The site on this helix-hairpin-helix domain-containing protein from Ectothiorhodospiraceae poses a largely polar problem. Lysines surround a glycine-containing loop with exposed backbone, and there is little hydrophobic surface to bury. A binder has to compete with water for charged and hydrogen-bonding groups. Every structure and outcome here is a prediction, and none comes from measurement.

Target sequence: MITELGRSAWKGLACVLLLALTTTMAQAQDATVDINTASADELAQIIIGVGIKKAQAIVEWREQNGSFSSIDELVQVKGIGIKTVDKNRDRLRASPSSADDANTEASSGTSN

Starting binder sequence: SPYEDEYELMLDDIQDLMALYEDGERSNATIARNVEAIMNKYRDDEYMFPDLFRMLRALLRKVA

Modelled complex:
């Protein structure tokens, strides 16, 4: 008798606990960084072998040359070589400015 | 100073290249292209850092 009532409530409680656990575990612990949008501080924290001086060089490069087309373009930044890029591939993203229209500074700027 | 920072950056590039070469996982052609890329990246500093460029040219001769 008593267990029958508790069984229904227990299933609801278990669902709530599972949701709470997944939500807590899903708290963002992203170890990746976007080389086109991240600050120098974020780049220096995430990229192994890249300190604040090199991270500032990444930001300066993209300000002068536009967004990186791929992660491999990081090697054009002074102090960053192929080995450093290879070591960090799992930590790096390059948001597209996507295909042809490389100048998408304002995400909604249509024009011509 | 900007000069000393530039020298450090070029040294870091060379150290990265040397690690790539020591691994032996890349062909000599790939190493040569990386040597040339570093020399091009710092070409405005060639007369300021002659030792570093001499090292890069010596490596290029070995792998080319």
């Amino acid at each position: 008798m008593i267990t029958e009532l508790g069984r229904s409530a227990w299933k609801g409680l278990a669902c709530v606990l599972l949701l709470a656990l997944t939500t807590t575990m899903a708290q963002a612990q992203d170890a990746t960084v976007d080389i086109n949008t991240a600050s120098a501080d974020e780049l220096a924290q995430i990229i192994i072998g890249v300190g604040i001086k090199k991270a500032q060089a990444i930001v300066e490069w993209r300000e002068q040359n536009g967004s990186f087309s791929s992660i491999d373009e990081l090697v054009q930044v002074k102090g960053i070589g192929i080995k450093t890029v290879d070591k960090n591939r799992d930590r790096l993203r390059a948001s597209p400015s996507s295909a042809d229209d490389a100048n998408t500074e304002a995400s909604s700027g249509t024009s011509n | 100073s900007p000069y000393e920072d530039e020298y450090e950056l070029m040294l870091d590039d060379i150290q990265d290249l040397m690690a790539l070469y020591e691994d032996g996982e890349r062909s000599n052609a790939t190493i040569a292209r990386n040597v040339e890329a570093i020399m091009n990246k710092y070409r405005d500093d060639e007369y300021m850092f002659p030792d570093l460029f001499r090292m890069l040219r010596a490596l290029l001769r070995k792998v080319a």

The binder is a 64-residue helical minibinder. Its first helix presents acidic side chains to target K53, K54, K78 and K83, while its second meets the target loop from V77 to G81. Below, target residues are always labelled as such, and all others belong to the binder.

## Variant 1: K41E+Y42F

Both substitutions are in helix 2. K41 hydrogen-bonds to the backbone of target V75, V77 and I80, while Y42 rests against target K78 and hydrogen-bonds to the backbone of target G79. Predicted binding is far weaker than for the starting design, and the variant has no reliable placement. Glutamate cannot donate hydrogen bonds to backbone carbonyls as lysine does, and phenylalanine lacks the tyrosine hydroxyl, so either could loosen the hold on the loop.

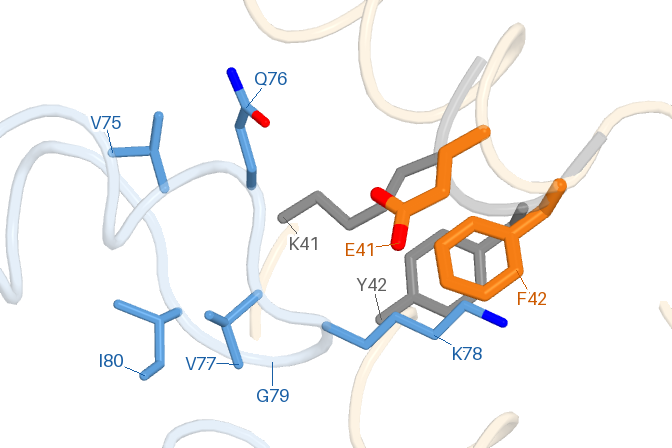
K41E+Y42F laid onto the earlier design's pose near target V75 to I80, with old side chains gray, new ones orange and target residues blue. Each close-up shows one of several predicted models, with close polar atoms joined by dashes; the description keeps to bonds found in a majority of the models.

## Variant 2: E6R+L20M

In helix 1, E6 forms a salt bridge with target K78, and L20 lies against target I82 and K83. The pair makes predicted binding much weaker, leaving no trustworthy model of the complex. Placing arginine beside a lysine is the likelier cause, although the methionine may contribute.

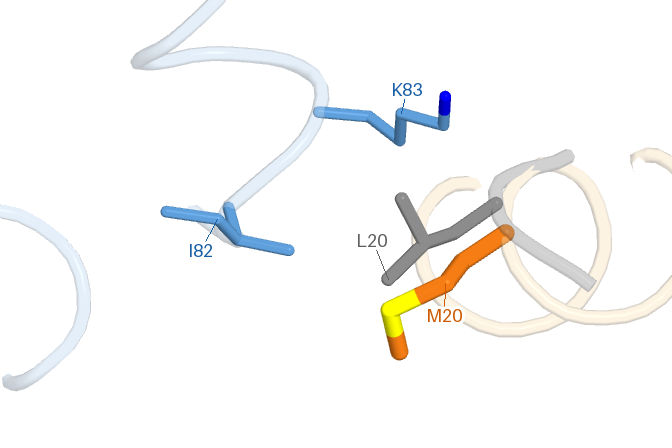
L20M beside target I82 and K83.

## Variant 3: E6Y+D16N+A19W+D23Q

E6 pairs with target K78, A19 touches target K83, and D23 forms a salt bridge with that same lysine. D16 hydrogen-bonds to the backbone of target I82, K83 and T84, where a helix begins, and to the threonine side chain. Predicted binding is far weaker, and the binder's position becomes uncertain. Removing three acids probably reduces attraction to this basic surface, and tryptophan may be hard to accommodate.

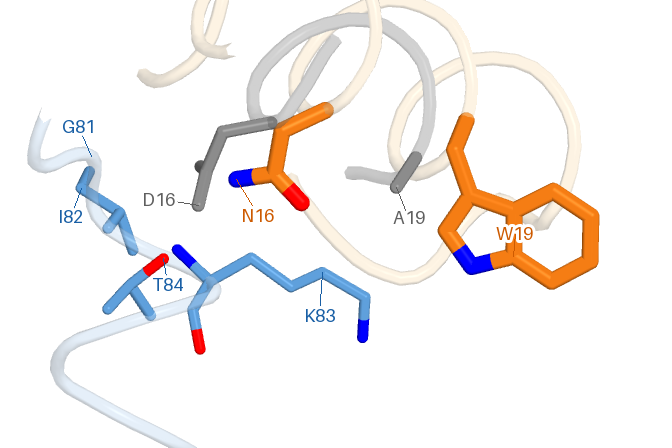
D16N+A19W laid onto the earlier design's pose, with target G81 to T84.

## Variant 4: L9A+K41V

L9 sits against target K54, K78 and G79, and K41 reaches the backbone of the target loop. With both shortened, predicted binding is much weaker. No dependable pose emerges. Alanine would cover less surface and valine cannot make the lysine's hydrogen bonds, but the two effects cannot be separated here.

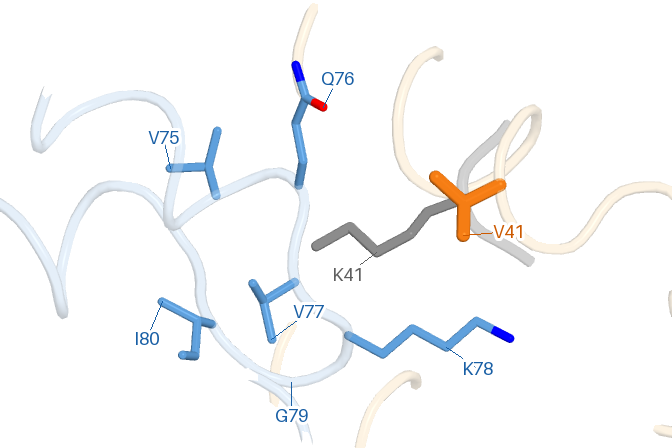
K41V superimposed on the earlier design's pose, with target V75 to I80.

## Variant 5: D12P+D16E+L20I+N34L

D12 forms a salt bridge with target K54, D16 caps the start of the target helix, and L20 and N34 both touch target I82. The result is far weaker predicted binding, without a well-defined complex. Proline is the main suspect, since it removes a charge and tends to disrupt a helix, here the one carrying most of the interface.

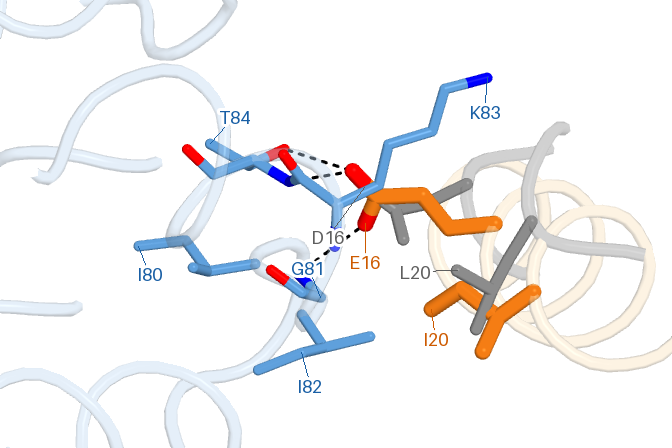
D16E+L20I next to target I80 to T84.

## Variant 6: E6Q+D23A

E6 and D23, near opposite ends of helix 1, form salt bridges with target K78 and K83 respectively. Predicted binding is weaker. Q6 still hydrogen-bonds to target K78, but A23 makes no lasting contact, and target I82 loses its backbone hydrogen bond with D16 and its packing with L20. The outer charges may therefore help to seat the middle of the helix.

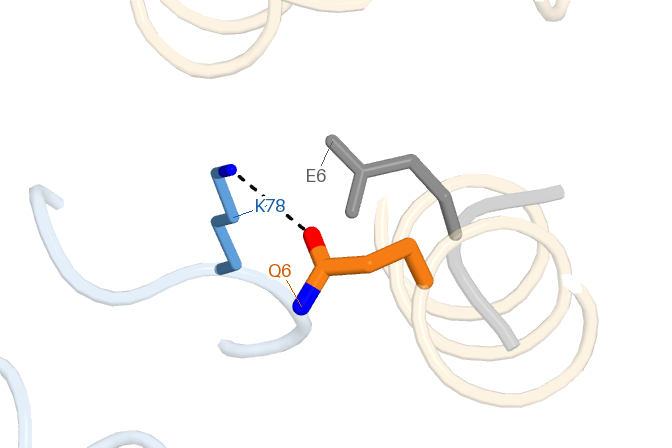
E6Q beside target K78.

## Variant 7: L9F+D16E+N34Q+R54A

L9 contacts target K54, K78 and G79, D16 caps the target helix, and N34 touches target I82. The binder's R54, in helix 3, has no stable target contact. Predicted binding is essentially unchanged, so the starting design remains the best design so far.

F9 extends its packing to target K53, and E16 preserves the capping hydrogen bonds. However, Q34 only grazes target I82, and A19 loses contact with target K83. Gains and losses may cancel. Glutamate is evidently tolerated at position 16, making it an unlikely sole cause of the result in variant 5.

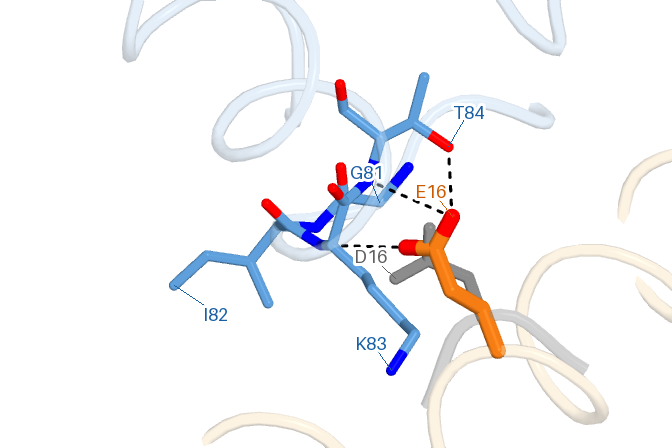
D16E with target G81, I82, K83 and T84.

## Variant 8: D16N+L20V+R26K+V35A

D16 and L20 meet the start of the target helix, R26 reaches from a loop to pair with target D86, and V35 has no consistent target contact. This combination gives weaker predicted binding. The contacts do not explain it: N16 keeps the hydrogen bonds, V20 keeps the packing, and K26 keeps the salt bridge while also touching target I82. One possibility is the lost charge at position 16, since the amino end of a helix favors an anion.

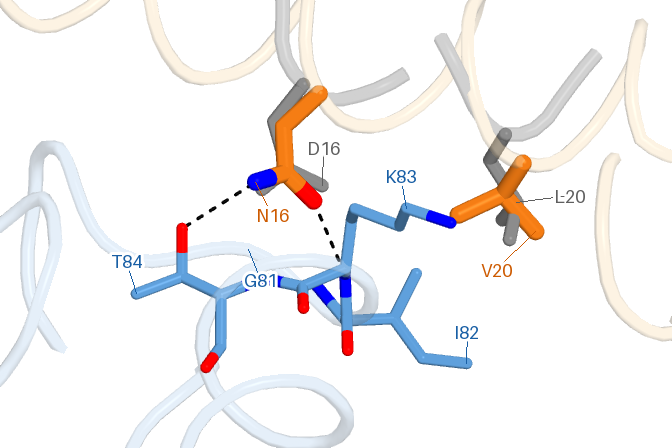
D16N+L20V near target G81 to T84.

## Variant 9: L20N+D45E

L20 covers target I82 and K83, while the loop residue D45 only brushes target K78. Predicted binding comes out weaker. N20 retains the leucine's neighbors and E45 gains a salt bridge with target K78, but R26 loses its own with target D86. That loss, or the cost of placing a polar amide against isoleucine, may outweigh the new ion pair.

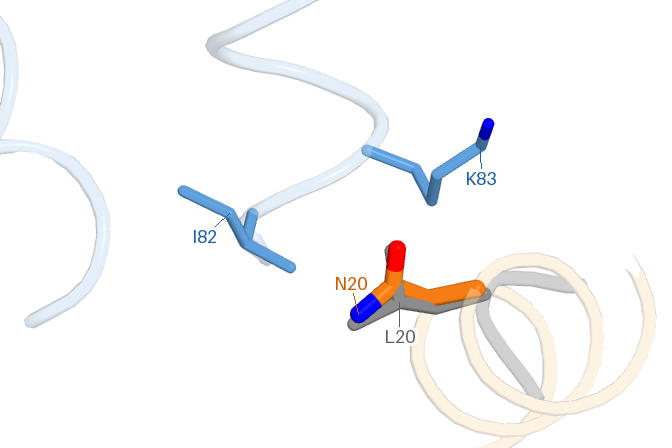
L20N beside target I82 and K83.

## Variant 10: L9F+A37V

L9 lies against target K54, K78 and G79, and A37 in helix 2 makes no persistent target contact. Predicted binding is stronger, and this becomes the best design so far, with both substitutions carried forward.

F9 adds contact with target K53, and V37 reaches target V75. The larger side chains plausibly bury more nonpolar surface, including the hydrocarbon stems of the lysines, without sacrificing a polar group. Neither can take sole credit, and L9F was also present in variant 7, which brought no net gain.

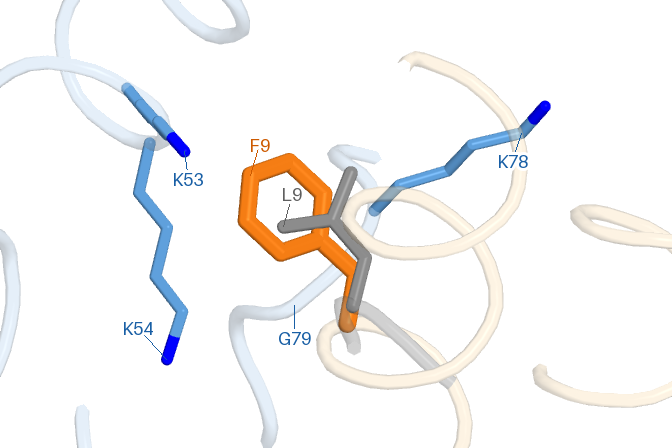
L9F among target K53, K54, K78 and G79.

## Variant 11: A19I+D45N

In the best design so far, A19 touches target K83, and D45 now forms a salt bridge with target K78. Replacing them makes predicted binding weaker. I19 still contacts target K83, whereas N45 scarcely reaches target K78. The lost ion pair is the simplest explanation, though extra bulk at position 19 could also matter.

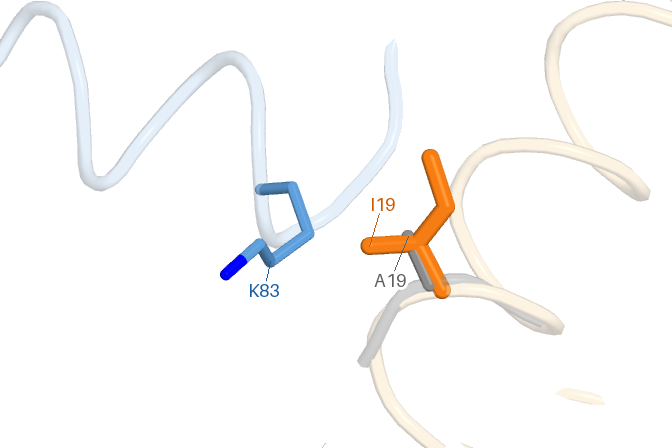
A19I beside target K83.

## Variant 12: F9Y+L20I+N34F+K41Y

F9 sits among target K53, K54 and K78, L20 and N34 touch target I82, and K41 hydrogen-bonds to the target loop. Predicted binding is far weaker, and the binder cannot be placed with confidence. Tyrosine is probably a poor replacement for the compact ammonium group of K41, but the other three substitutions cloud the attribution.

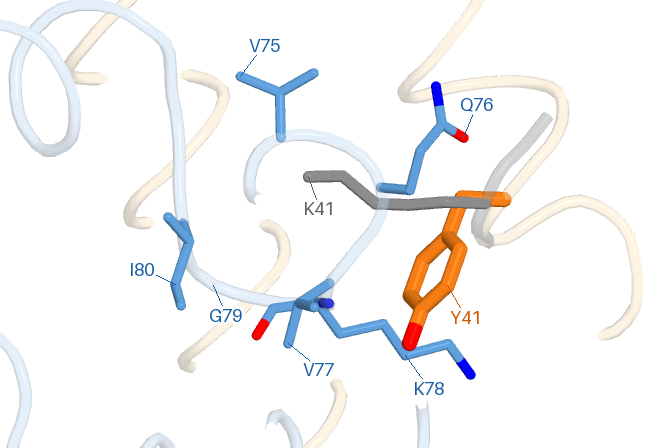
K41Y laid onto the earlier design's pose, with target V75 to I80.

## Variant 13: F9D+D13W

F9 covers target G79 and the nearby lysines. One helical turn away, D13 hydrogen-bonds to the backbone of target G79 and I80. Much weaker predicted binding follows, with no reliable pose. Aspartate at position 9 gives up the ring's packing, and tryptophan at 13 probably crowds the loop while removing a hydrogen-bond acceptor. Net charge is unchanged, which suggests that shape and the placement of each acid matter too.

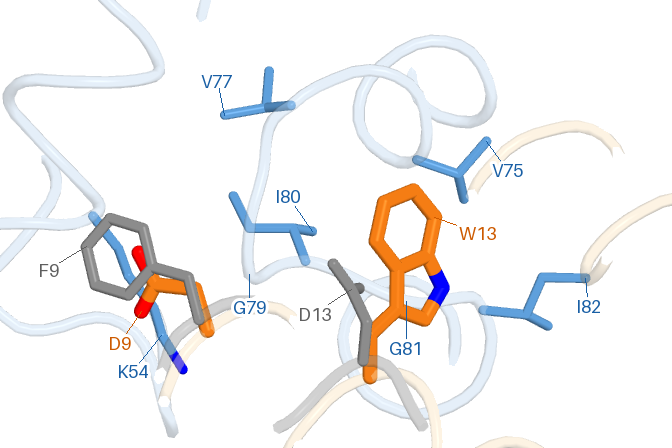
F9D+D13W superimposed on the earlier design's pose, with target K54, V75, V77 and G79 to I82.

## Variant 14: D16S+K41I

D16 and K41 both hydrogen-bond to target backbone, at the helix start and the preceding loop respectively. For this variant, predicted binding is far weaker and the complex is poorly defined. Serine is short and uncharged, and isoleucine has no polar side-chain group, so both backbone attachments are probably compromised.

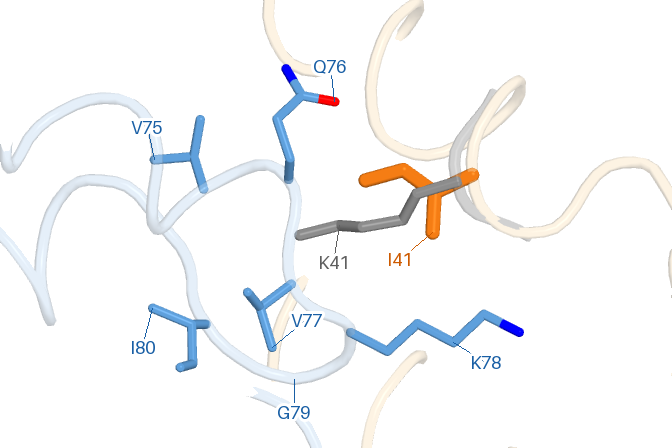
K41I laid onto the earlier design's pose near target V75 to I80.

## Variant 15: D12K+D16E+R26E+V37E

D12 pairs with target K54 and R26 with target D86, while D16 caps the target helix and V37 touches target V75. Predicted binding becomes much weaker. K12 makes only glancing contact with target K54 and G79, E26 puts a negative charge near target D86, and E37 hardly touches target V75. E16 still hydrogen-bonds at the helix start, so the charge reversals and lost packing are the more likely causes.

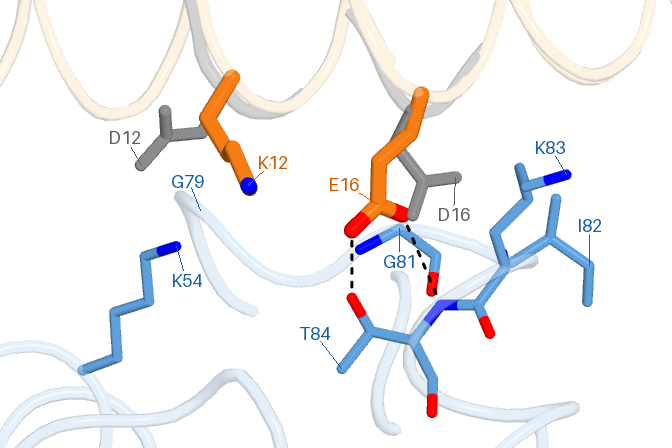
D12K+D16E with target K54, G79 and G81 to T84.

## Variant 16: E6Q+D16W+A19I+R26L

E6 and R26 form salt bridges with target K78 and D86 respectively, D16 provides the helix cap, and A19 touches target K83. Predicted binding is far weaker, with no credible placement of the binder. Tryptophan cannot reproduce a carboxylate's capping bonds, and removing the salt bridges probably compounds the loss.

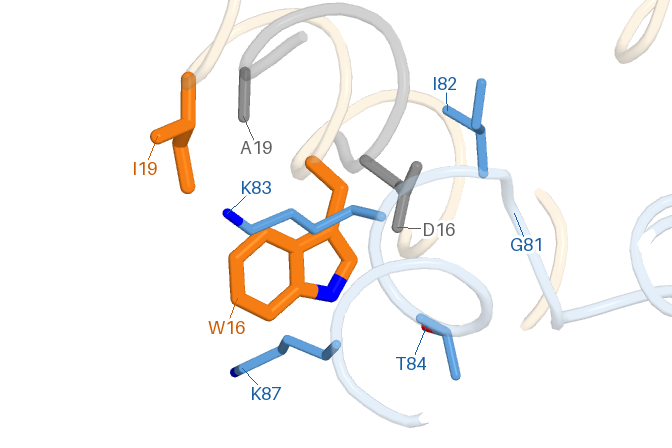
D16W+A19I near target G81 to T84 and K87.

## Variant 17: D16E+L20V+T30F+E36Y

D16 caps the target helix and L20 touches target I82 and K83. Neither T30 nor E36, both in helix 2, has a lasting target contact. Together the substitutions give stronger predicted binding, and all four are kept.

E16 maintains the cap, V20 contacts only target K83, and F30 now lies against target I82. Y36 makes no steady contact. The new ring at position 30 may cover the isoleucine better than L20 did. That reading fits the appearance of D16E and L20V in earlier variants that brought no gain, but no variant isolates T30F.

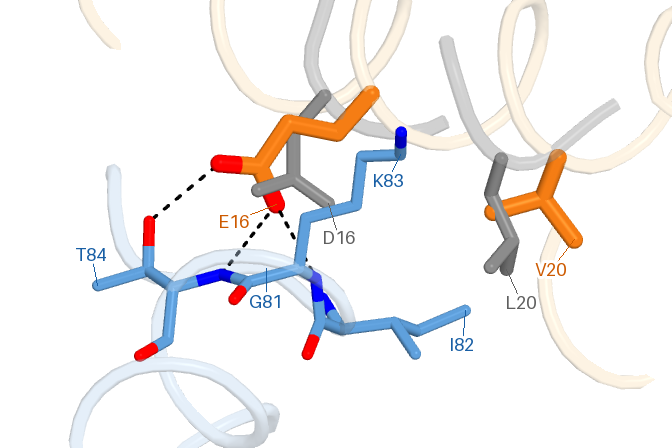
D16E+L20V beside target G81 to T84.

## The final design

Variant 17 is the best design overall, carrying L9F+D16E+L20V+T30F+E36Y+A37V. Its predicted binding is far stronger than that of the starting design, and its interface is modelled with confidence.

Final binder sequence: SPYEDEYEFMLDDIQELMAVYEDGERSNAFIARNVYVIMNKYRDDEYMFPDLFRMLRALLRKVA

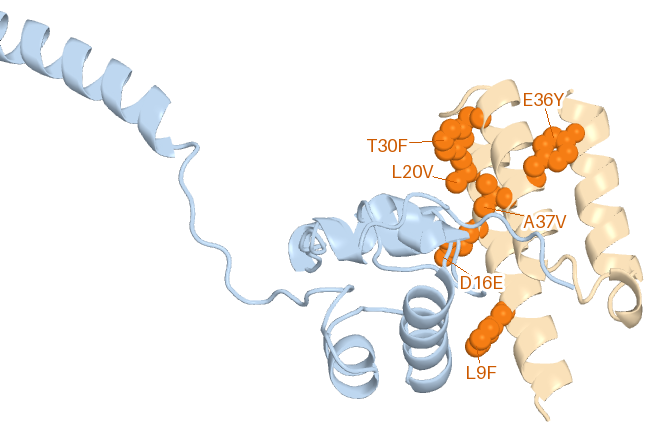
The whole final complex, with the target pale blue, the binder pale orange and side chains that differ from the start as orange spheres.

## What this target wants

The predictions favor a binder that hydrogen-bonds to the target's exposed backbone. Position 16 suits aspartate or glutamate, capping target I82 to T84. K41 engages the backbone of target V75, V77 and I80, with D13 and Y42 bonding around target G79. Every variant that replaces K41 has far weaker predicted binding, although each also carries other substitutions.

Around this center, the models favor acids facing the lysines: D5 at target K53, D12 at target K54, and E6 and D45 at target K78. Nonpolar packing completes the fit, with F9 among the lysine stems, V20 on target K83, and F30 joining N34 on target I82. A19, D23, R26 and V37 make contacts in earlier designs but are not among the final interface residues, so their roles are less certain.

The predictions argue against neutralizing or reversing paired charges, putting proline in helix 1, shrinking position 9, or placing bulky aromatics at 13, 16 or 41. They favor adding hydrophobic contact beside the backbone hydrogen bonds while leaving those bonds intact.